# Reading a minibinder interface on ADP-ribose 1''-phosphate phosphatase

The surface this binder covers is made mostly of loops, where glycines mingle with polar and hydrophobic side chains. It belongs to the ADP-ribose 1''-phosphate phosphatase of Lodderomyces elongisporus.

Target sequence: MTVKYIRGDLFTHSAPTGKSIVLAHACNTGGSWGGGIAAVFARKYPKANRQYSEYCHKNSHLLGTSLLLKADDYDKSKAYIACLFTSDFNQSPEQIVKYTDQSLQELAKQLKSLPIETQNGNQVVNMPKINSGIFGVPWENTEAVLDKLDSLDFNVYVID

Starting minibinder, 68 residues: NILSKERLRNIAEFFARAYKIKGPTKFNERLHEIVKKNLKVHYPDEDFESMTQEEIIKYLKKKFGINF

The two are predicted to dock like this:
Amino acid sequence: MTVKYIRGDLFTHSAPTGKSIVLAHACNTGGSWGGGIAAVFARKYPKANRQYSEYCHKNSHLLGTSLLLKADDYDKSKAYIACLFTSDFNQSPEQIVKYTDQSLQELAKQLKSLPIETQNGNQVVNMPKINSGIFGVPWENTEAVLDKLDSLDFNVYVID
Amino acid sequence: NILSKERLRNIAEFFARAYKIKGPTKFNERLHEIVKKNLKVHYPDEDFESMTQEEIIKYLKKKFGINF
């Protein structure tokens, strides 16, 4: 089983000494972390937020890709932030699911050479229930994508 | 792509907040186009075509009870 549900705050996640963690969230391609958990990322990681915004303004054709950033406090936290480009608000739920799959496959390639925490022999990505907020995709559609990925394990943080 | 009324309400709130923070940007103009297109479909008896971003946001705040 590649998906584990954790009741709690995503931002309290930690890994064993010597390993890095990945905190992922779904991002628009316009460079704006204006609501939901994206606003929390922006408050906690203002430097990473600027990097994400600059990247979006500088690059086109981002849907289905991922951007891997170091957290502002990386020297201490060893946290990476993964920006999954799944929508610019103009996509159907089916398109968002397709871009989620593509962005996670690219993220898996980006993580291969990094000392990321592992679970069941796979590198782990920690995330909220992505795409289920403002992008409006029922979670089960995104969960199906996560379940089919063999190269990564997922910790999905839920408040309830 | 045509949004449900519920999804339209959520994007409308995001648009209103994004405009409050940054004013007119290329991204906010794109949101304006998406929102206006969907308002025409869901509320065909209203005239949205001549409305500015500020006028659309004022309509959205009143229509959807957005209070910031």

Every structure and every effect on binding here is a computational prediction, not a measurement. Each round alters the running best and is compared with it.

## Round 1

Q: How does Ala16Val/Arg30Tyr look for binding?

A: Unremarkable, with predicted binding about unchanged. The binder gains a branched side chain in helix 1 and trades a positive charge for an aromatic ring in helix 2. Neither it nor the start can be placed reliably on the target, and the start remains the running best.

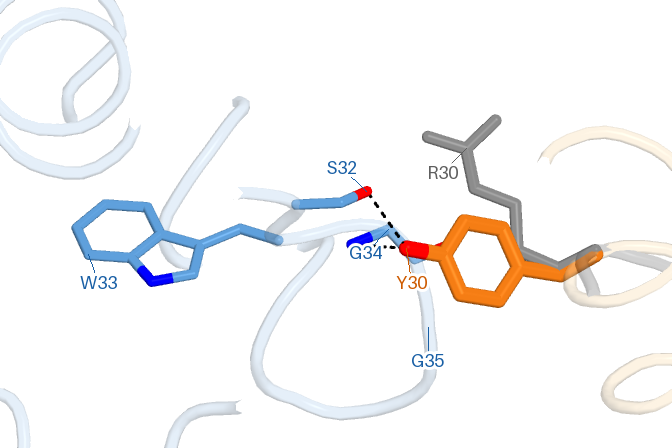
Arg30Tyr near target Ser32, Trp33 and Gly34, with the old binder overlaid on the new pose, the old side chain gray, the new one orange and target residues blue. Here and below, any dashes link polar atoms that lie close in one sampled model; the text counts only contacts that most of the models share.

## Round 2

Q: What is the expected binding outcome of Arg7Phe/Lys22Tyr?

A: Probably diminished binding. Two positive side chains in binder helix 1 become aromatic. Losing flexible hydrogen-bond donors may matter, but there is no dependable structure to check this against. The changes are dropped.

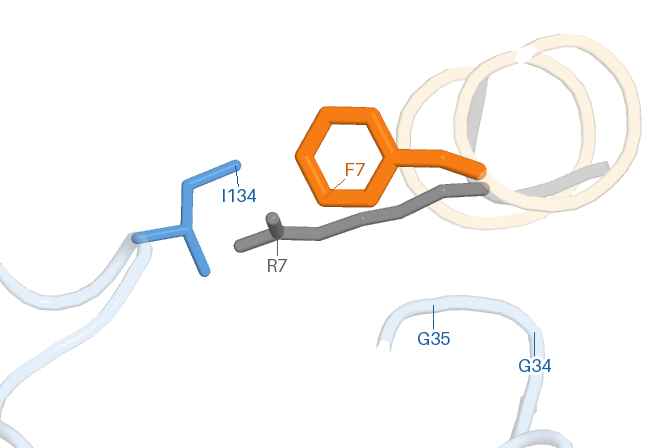
Arg7Phe with target Gly34, Gly35 and Ile134, the old binder overlaid on the new pose.

## Round 3

Q: Is Asn10Val/Arg17Leu predicted to improve on the running best?

A: No, it is a step backward. Both changes replace polar side chains in binder helix 1 with hydrocarbon. The binder's placement stays uncertain, so contacts cannot explain the decline, and neither change is kept.

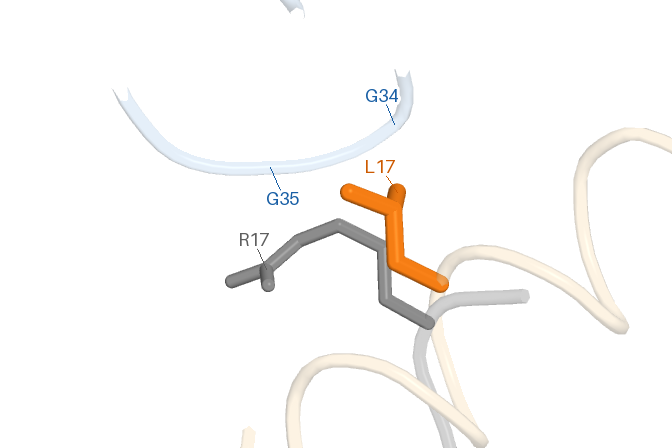
Arg17Leu with target Gly34 and Gly35.

## Round 4

Q: How does Asn10Ile/Phe27Tyr look for binding?

A: Poor; predicted binding deteriorates. Binder position 10 again loses its amide, while the ring at 27 in helix 2 gains a hydroxyl. Either could be responsible, and the complex is too uncertain to tell. The start stays.

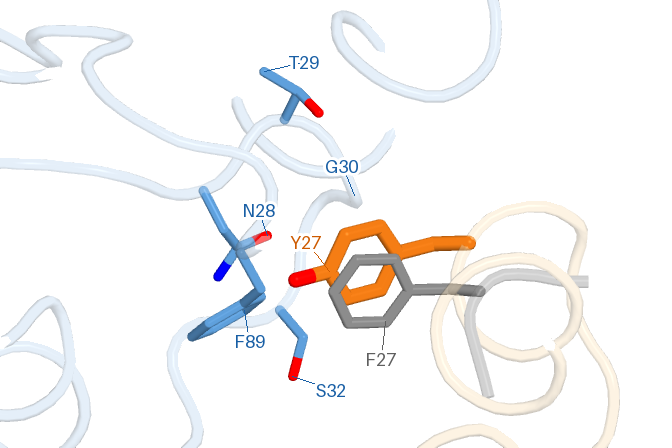
Phe27Tyr with target Asn28, Gly30, Ser32 and Phe89.

## Round 5

Q: What is the expected binding outcome of Ala16Val/Ile34Leu?

A: Probably unchanged binding. These conservative changes, one in each of binder helices 1 and 2, leave both sites hydrophobic. No trustworthy binding arrangement emerges, and they are not carried forward.

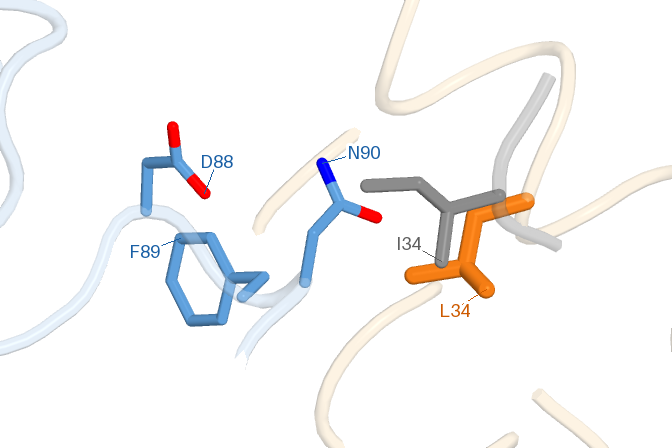
Ile34Leu with target Asp88, Phe89 and Asn90.

## Round 6

Q: Is Asn1Ser/Phe27Arg predicted to improve on the running best?

A: No, it loses ground. The binder's first side chain shortens, and a charged chain replaces the ring at 27. Lost hydrophobic surface is a possible cause, though the placement remains unresolved. The start is retained.

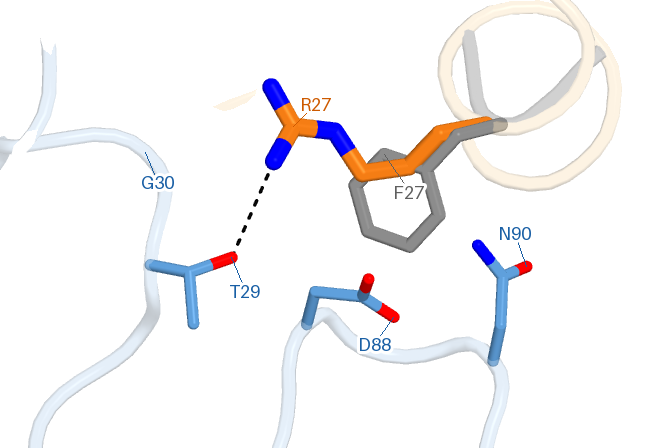
Phe27Arg with target Thr29, Gly30, Asp88 and Asn90, the old binder overlaid on the new pose.

## Round 7

Q: How does Arg30Tyr/Phe48Tyr look for binding?

A: Very promising: predicted binding improves greatly. The binder now takes a well-defined position, with its Tyr30 lying against target Asp88 and hydrogen bonding to it. Tyrosine may suit this spot by offering both a flat ring and a hydroxyl donor.

Binder Tyr48, in a loop, makes no consistent contact with the target. Even so, Tyr30 cannot take sole credit, since it brings no gain alongside Ala16Val in round 1. Both changes enter the running best.

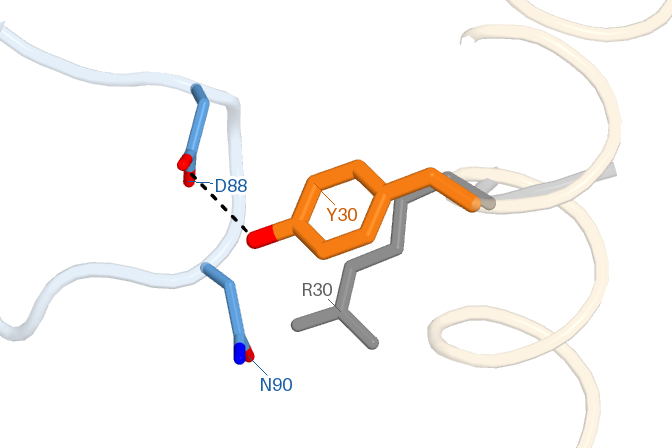
Arg30Tyr with target Asp88 and Asn90.

## Round 8

Q: What is the expected binding outcome of Arg7Gly/Phe14Val?

A: Probably much diminished binding. In the running best, binder Arg7 hydrogen bonds to the backbone of target Gln91 and Phe135, while binder Phe14 rests on target Ser32, Gly34 and Phe89. Glycine has no side chain to reach those loops and tends to weaken helices, and valine covers less than a ring. Either loss could explain why the binder no longer settles in place. The pair is discarded.

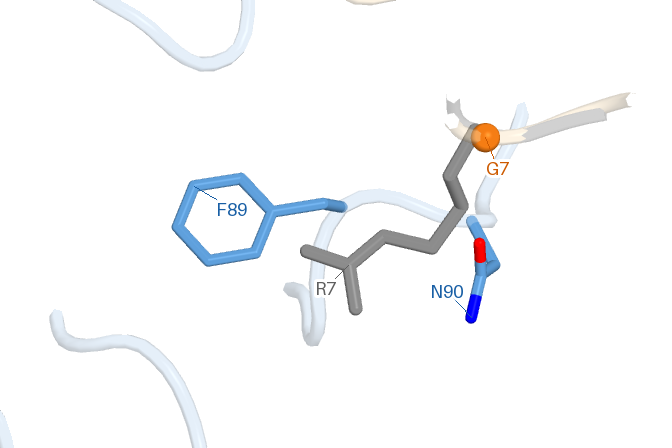
Arg7Gly with target Phe89 and Asn90, the old binder overlaid on the new pose.

## Round 9

Q: Is Ile11Leu/Arg17Ser predicted to improve on the running best?

A: Yes, by a wide margin. Contacts at these two helix 1 sites do not explain it: binder residue 11 presses on target Phe89 before and after, and binder residue 17 only grazes target Gly34 in either form.

Elsewhere, binder Asn1 gains contact with target Gln91, binder Lys37 hydrogen bonds to target Asn90, and binder Arg7 shifts its packing from target Phe135 to Pro93. Leucine's different branching or serine's smaller size may let the binder seat itself better. Both changes are carried forward.

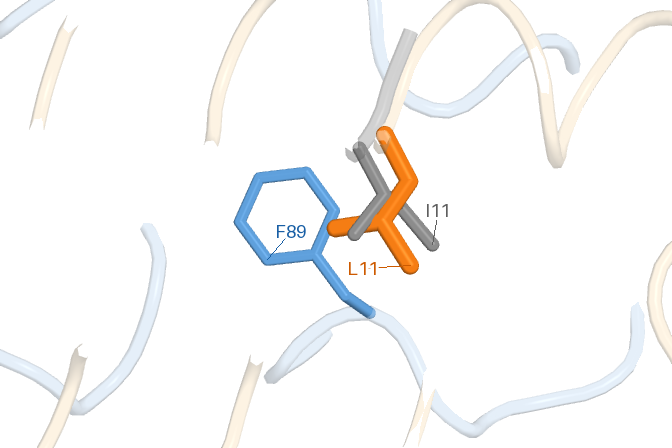
Ile11Leu with target Phe89.

## Round 10

Q: How does Phe27Tyr/Lys37Asn look for binding?

A: Poor; modelled binding deteriorates. Binder Tyr27 still meets target Asn28 and Gly30 and adds a hydrogen bond to the backbone of Asp88, but loses phenylalanine's contact with target Phe89. Further along helix 2, the shorter Asn37 gives up the bond to target Asn90.

Binder Asn1 also leaves target Gln91 and Ser92, while binder Lys22 gains a bond to the backbone of target Gly31. The new hydrogen bonds apparently do not repay the losses, and the running best stands.

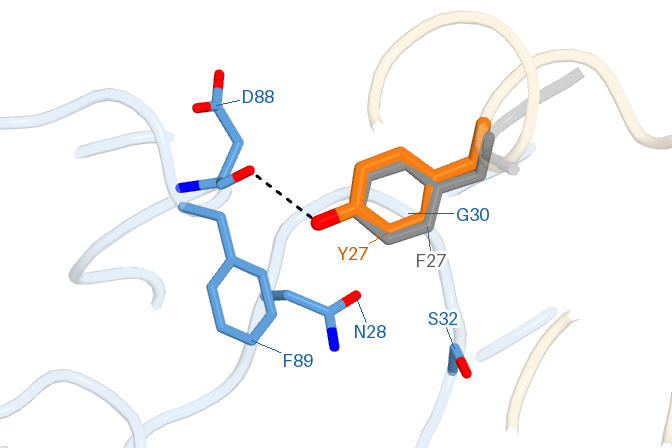
Phe27Tyr with target Asn28, Gly30, Asp88 and Phe89.

## Round 11

Q: What is the expected binding outcome of Arg7Gln/Lys22Tyr?

A: Probably far weaker binding. Binder Gln7 keeps the hydrogen bond to the backbone of target Phe135, but loses the one to Gln91 along with the packing against Pro93 and Gly136. Arginine's longer, forked side chain seems better able to bridge the two loops.

Binder Tyr22 leans on target Ser32, whereas lysine only brushes Gly31 and Ser53. Binder Asn1 and Lys37 also lose their respective contacts with target Gln91 and Asn90. Either change may contribute, and neither is kept.

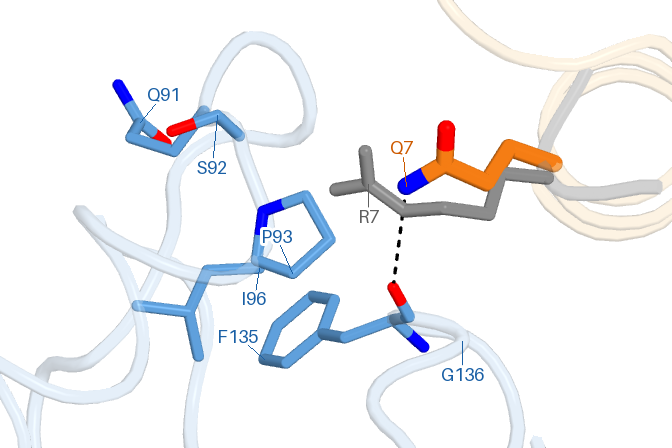
Arg7Gln with target Gln91, Pro93, Phe135 and Gly136.

## Round 12

Q: Is Asn10Trp/Tyr30Asn predicted to improve on the running best?

A: No, it is a large step backward. Beforehand, binder Asn10 nestles against target Ile134 and hydrogen bonds to its backbone, while binder Tyr30 engages target Asp88. Afterward, the complex cannot be modelled reliably. Tryptophan may be too bulky for the first site, or asparagine too small for the second. Both are dropped.

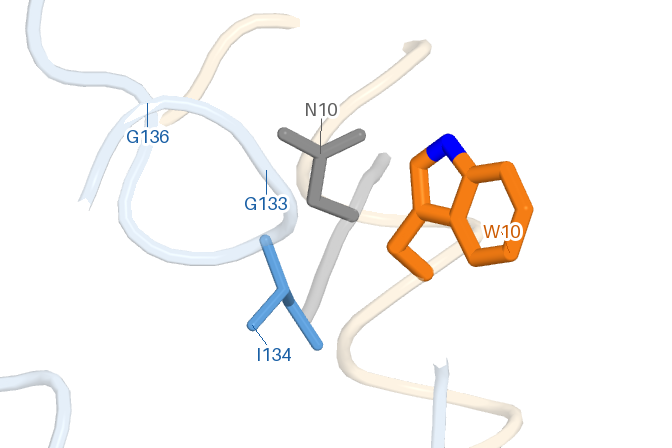
Asn10Trp with target Gly133, Ile134 and Gly136.

## Round 13

Q: How does Phe27Thr/Lys37Thr look for binding?

A: Very poor; predicted binding deteriorates sharply, and the binder's position becomes uncertain. Threonine is probably too small to replace binder Phe27 against target Asn28, Gly30 and Phe89, or to reach target Asn90 as Lys37 does. Its branching near the backbone may also unsettle helix 2. The running best is unchanged.

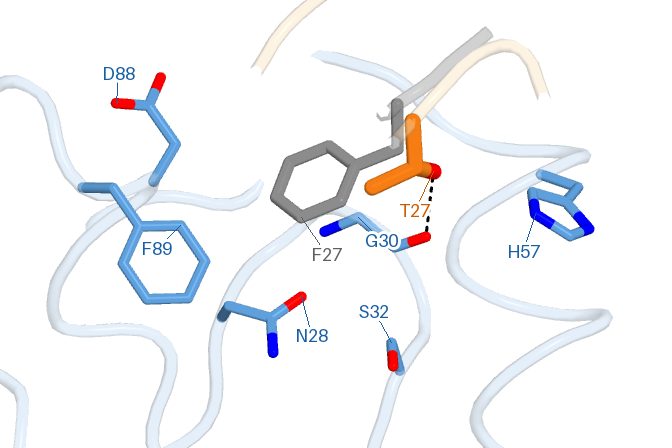
Phe27Thr with target Asn28, Gly30, Ser32 and Phe89.

## Round 14

Q: What is the expected binding outcome of Ala18Asp/Val35Leu?

A: Probably slightly improved binding. Binder Ala18, in helix 1, hardly reaches target Ser32, whereas Asp18 hydrogen bonds to it, as binder Lys22 now does too. Binder position 35, in helix 2, has no lasting target contact with either side chain. A carboxylate is a good partner for serine, so the new bonds plausibly help, although the changes are not tested separately. Both are kept.

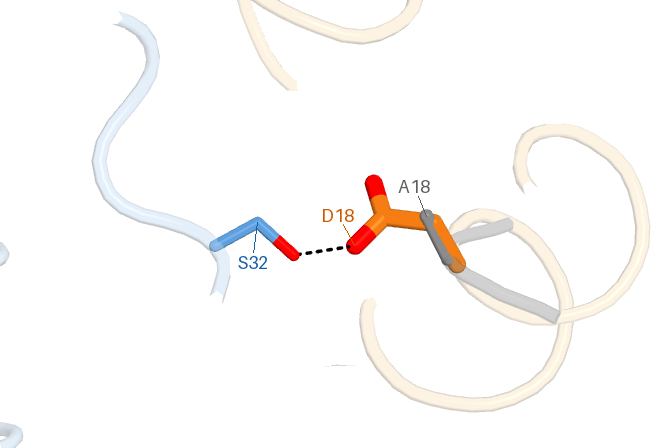
Ala18Asp with target Ser32.

## What this target wants

The best design overall comes from round 14. It carries Ile11Leu/Arg17Ser/Ala18Asp/Arg30Tyr/Val35Leu/Phe48Tyr, has a confidently modelled interface and is predicted to bind far better than the start.

Final sequence: NILSKERLRNLAEFFASDYKIKGPTKFNEYLHEILKKNLKVHYPDEDYESMTQEEIIKYLKKKFGINF

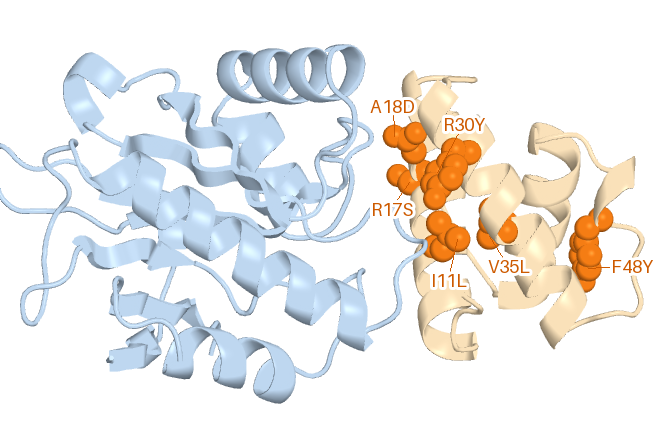
The final complex, with the target pale blue, the binder pale orange and side chains that differ from the start as orange spheres.

The predictions favor a hydrophobic cluster around target Phe89, formed by binder Leu11, Phe14, Phe27 and Leu31. The two binder rings also cover the target's glycine-rich loop, and binder Ile34 rests on target Asn90.

Around that cluster, they favor hydrogen-bonding side chains of suitable reach. These are a long arginine at binder position 7 for the backbone of target Gln91 and Phe135, a compact asparagine at 10 for the backbone of target Ile134, and tyrosine at 30 for target Asp88. Binder Asn1 bonds to the backbone of target Asn90, and binder Asp18 and Lys22 may add a little through target Ser32.

Because the changes come in pairs, the cautions are inferences. The predictions favor keeping Arg7, Asn10 and Phe27, since every variant replacing one of them fares worse, even with tyrosine at 27. They also argue against shrinking binder Phe14, Tyr30 or Lys37, and against tyrosine at binder position 22.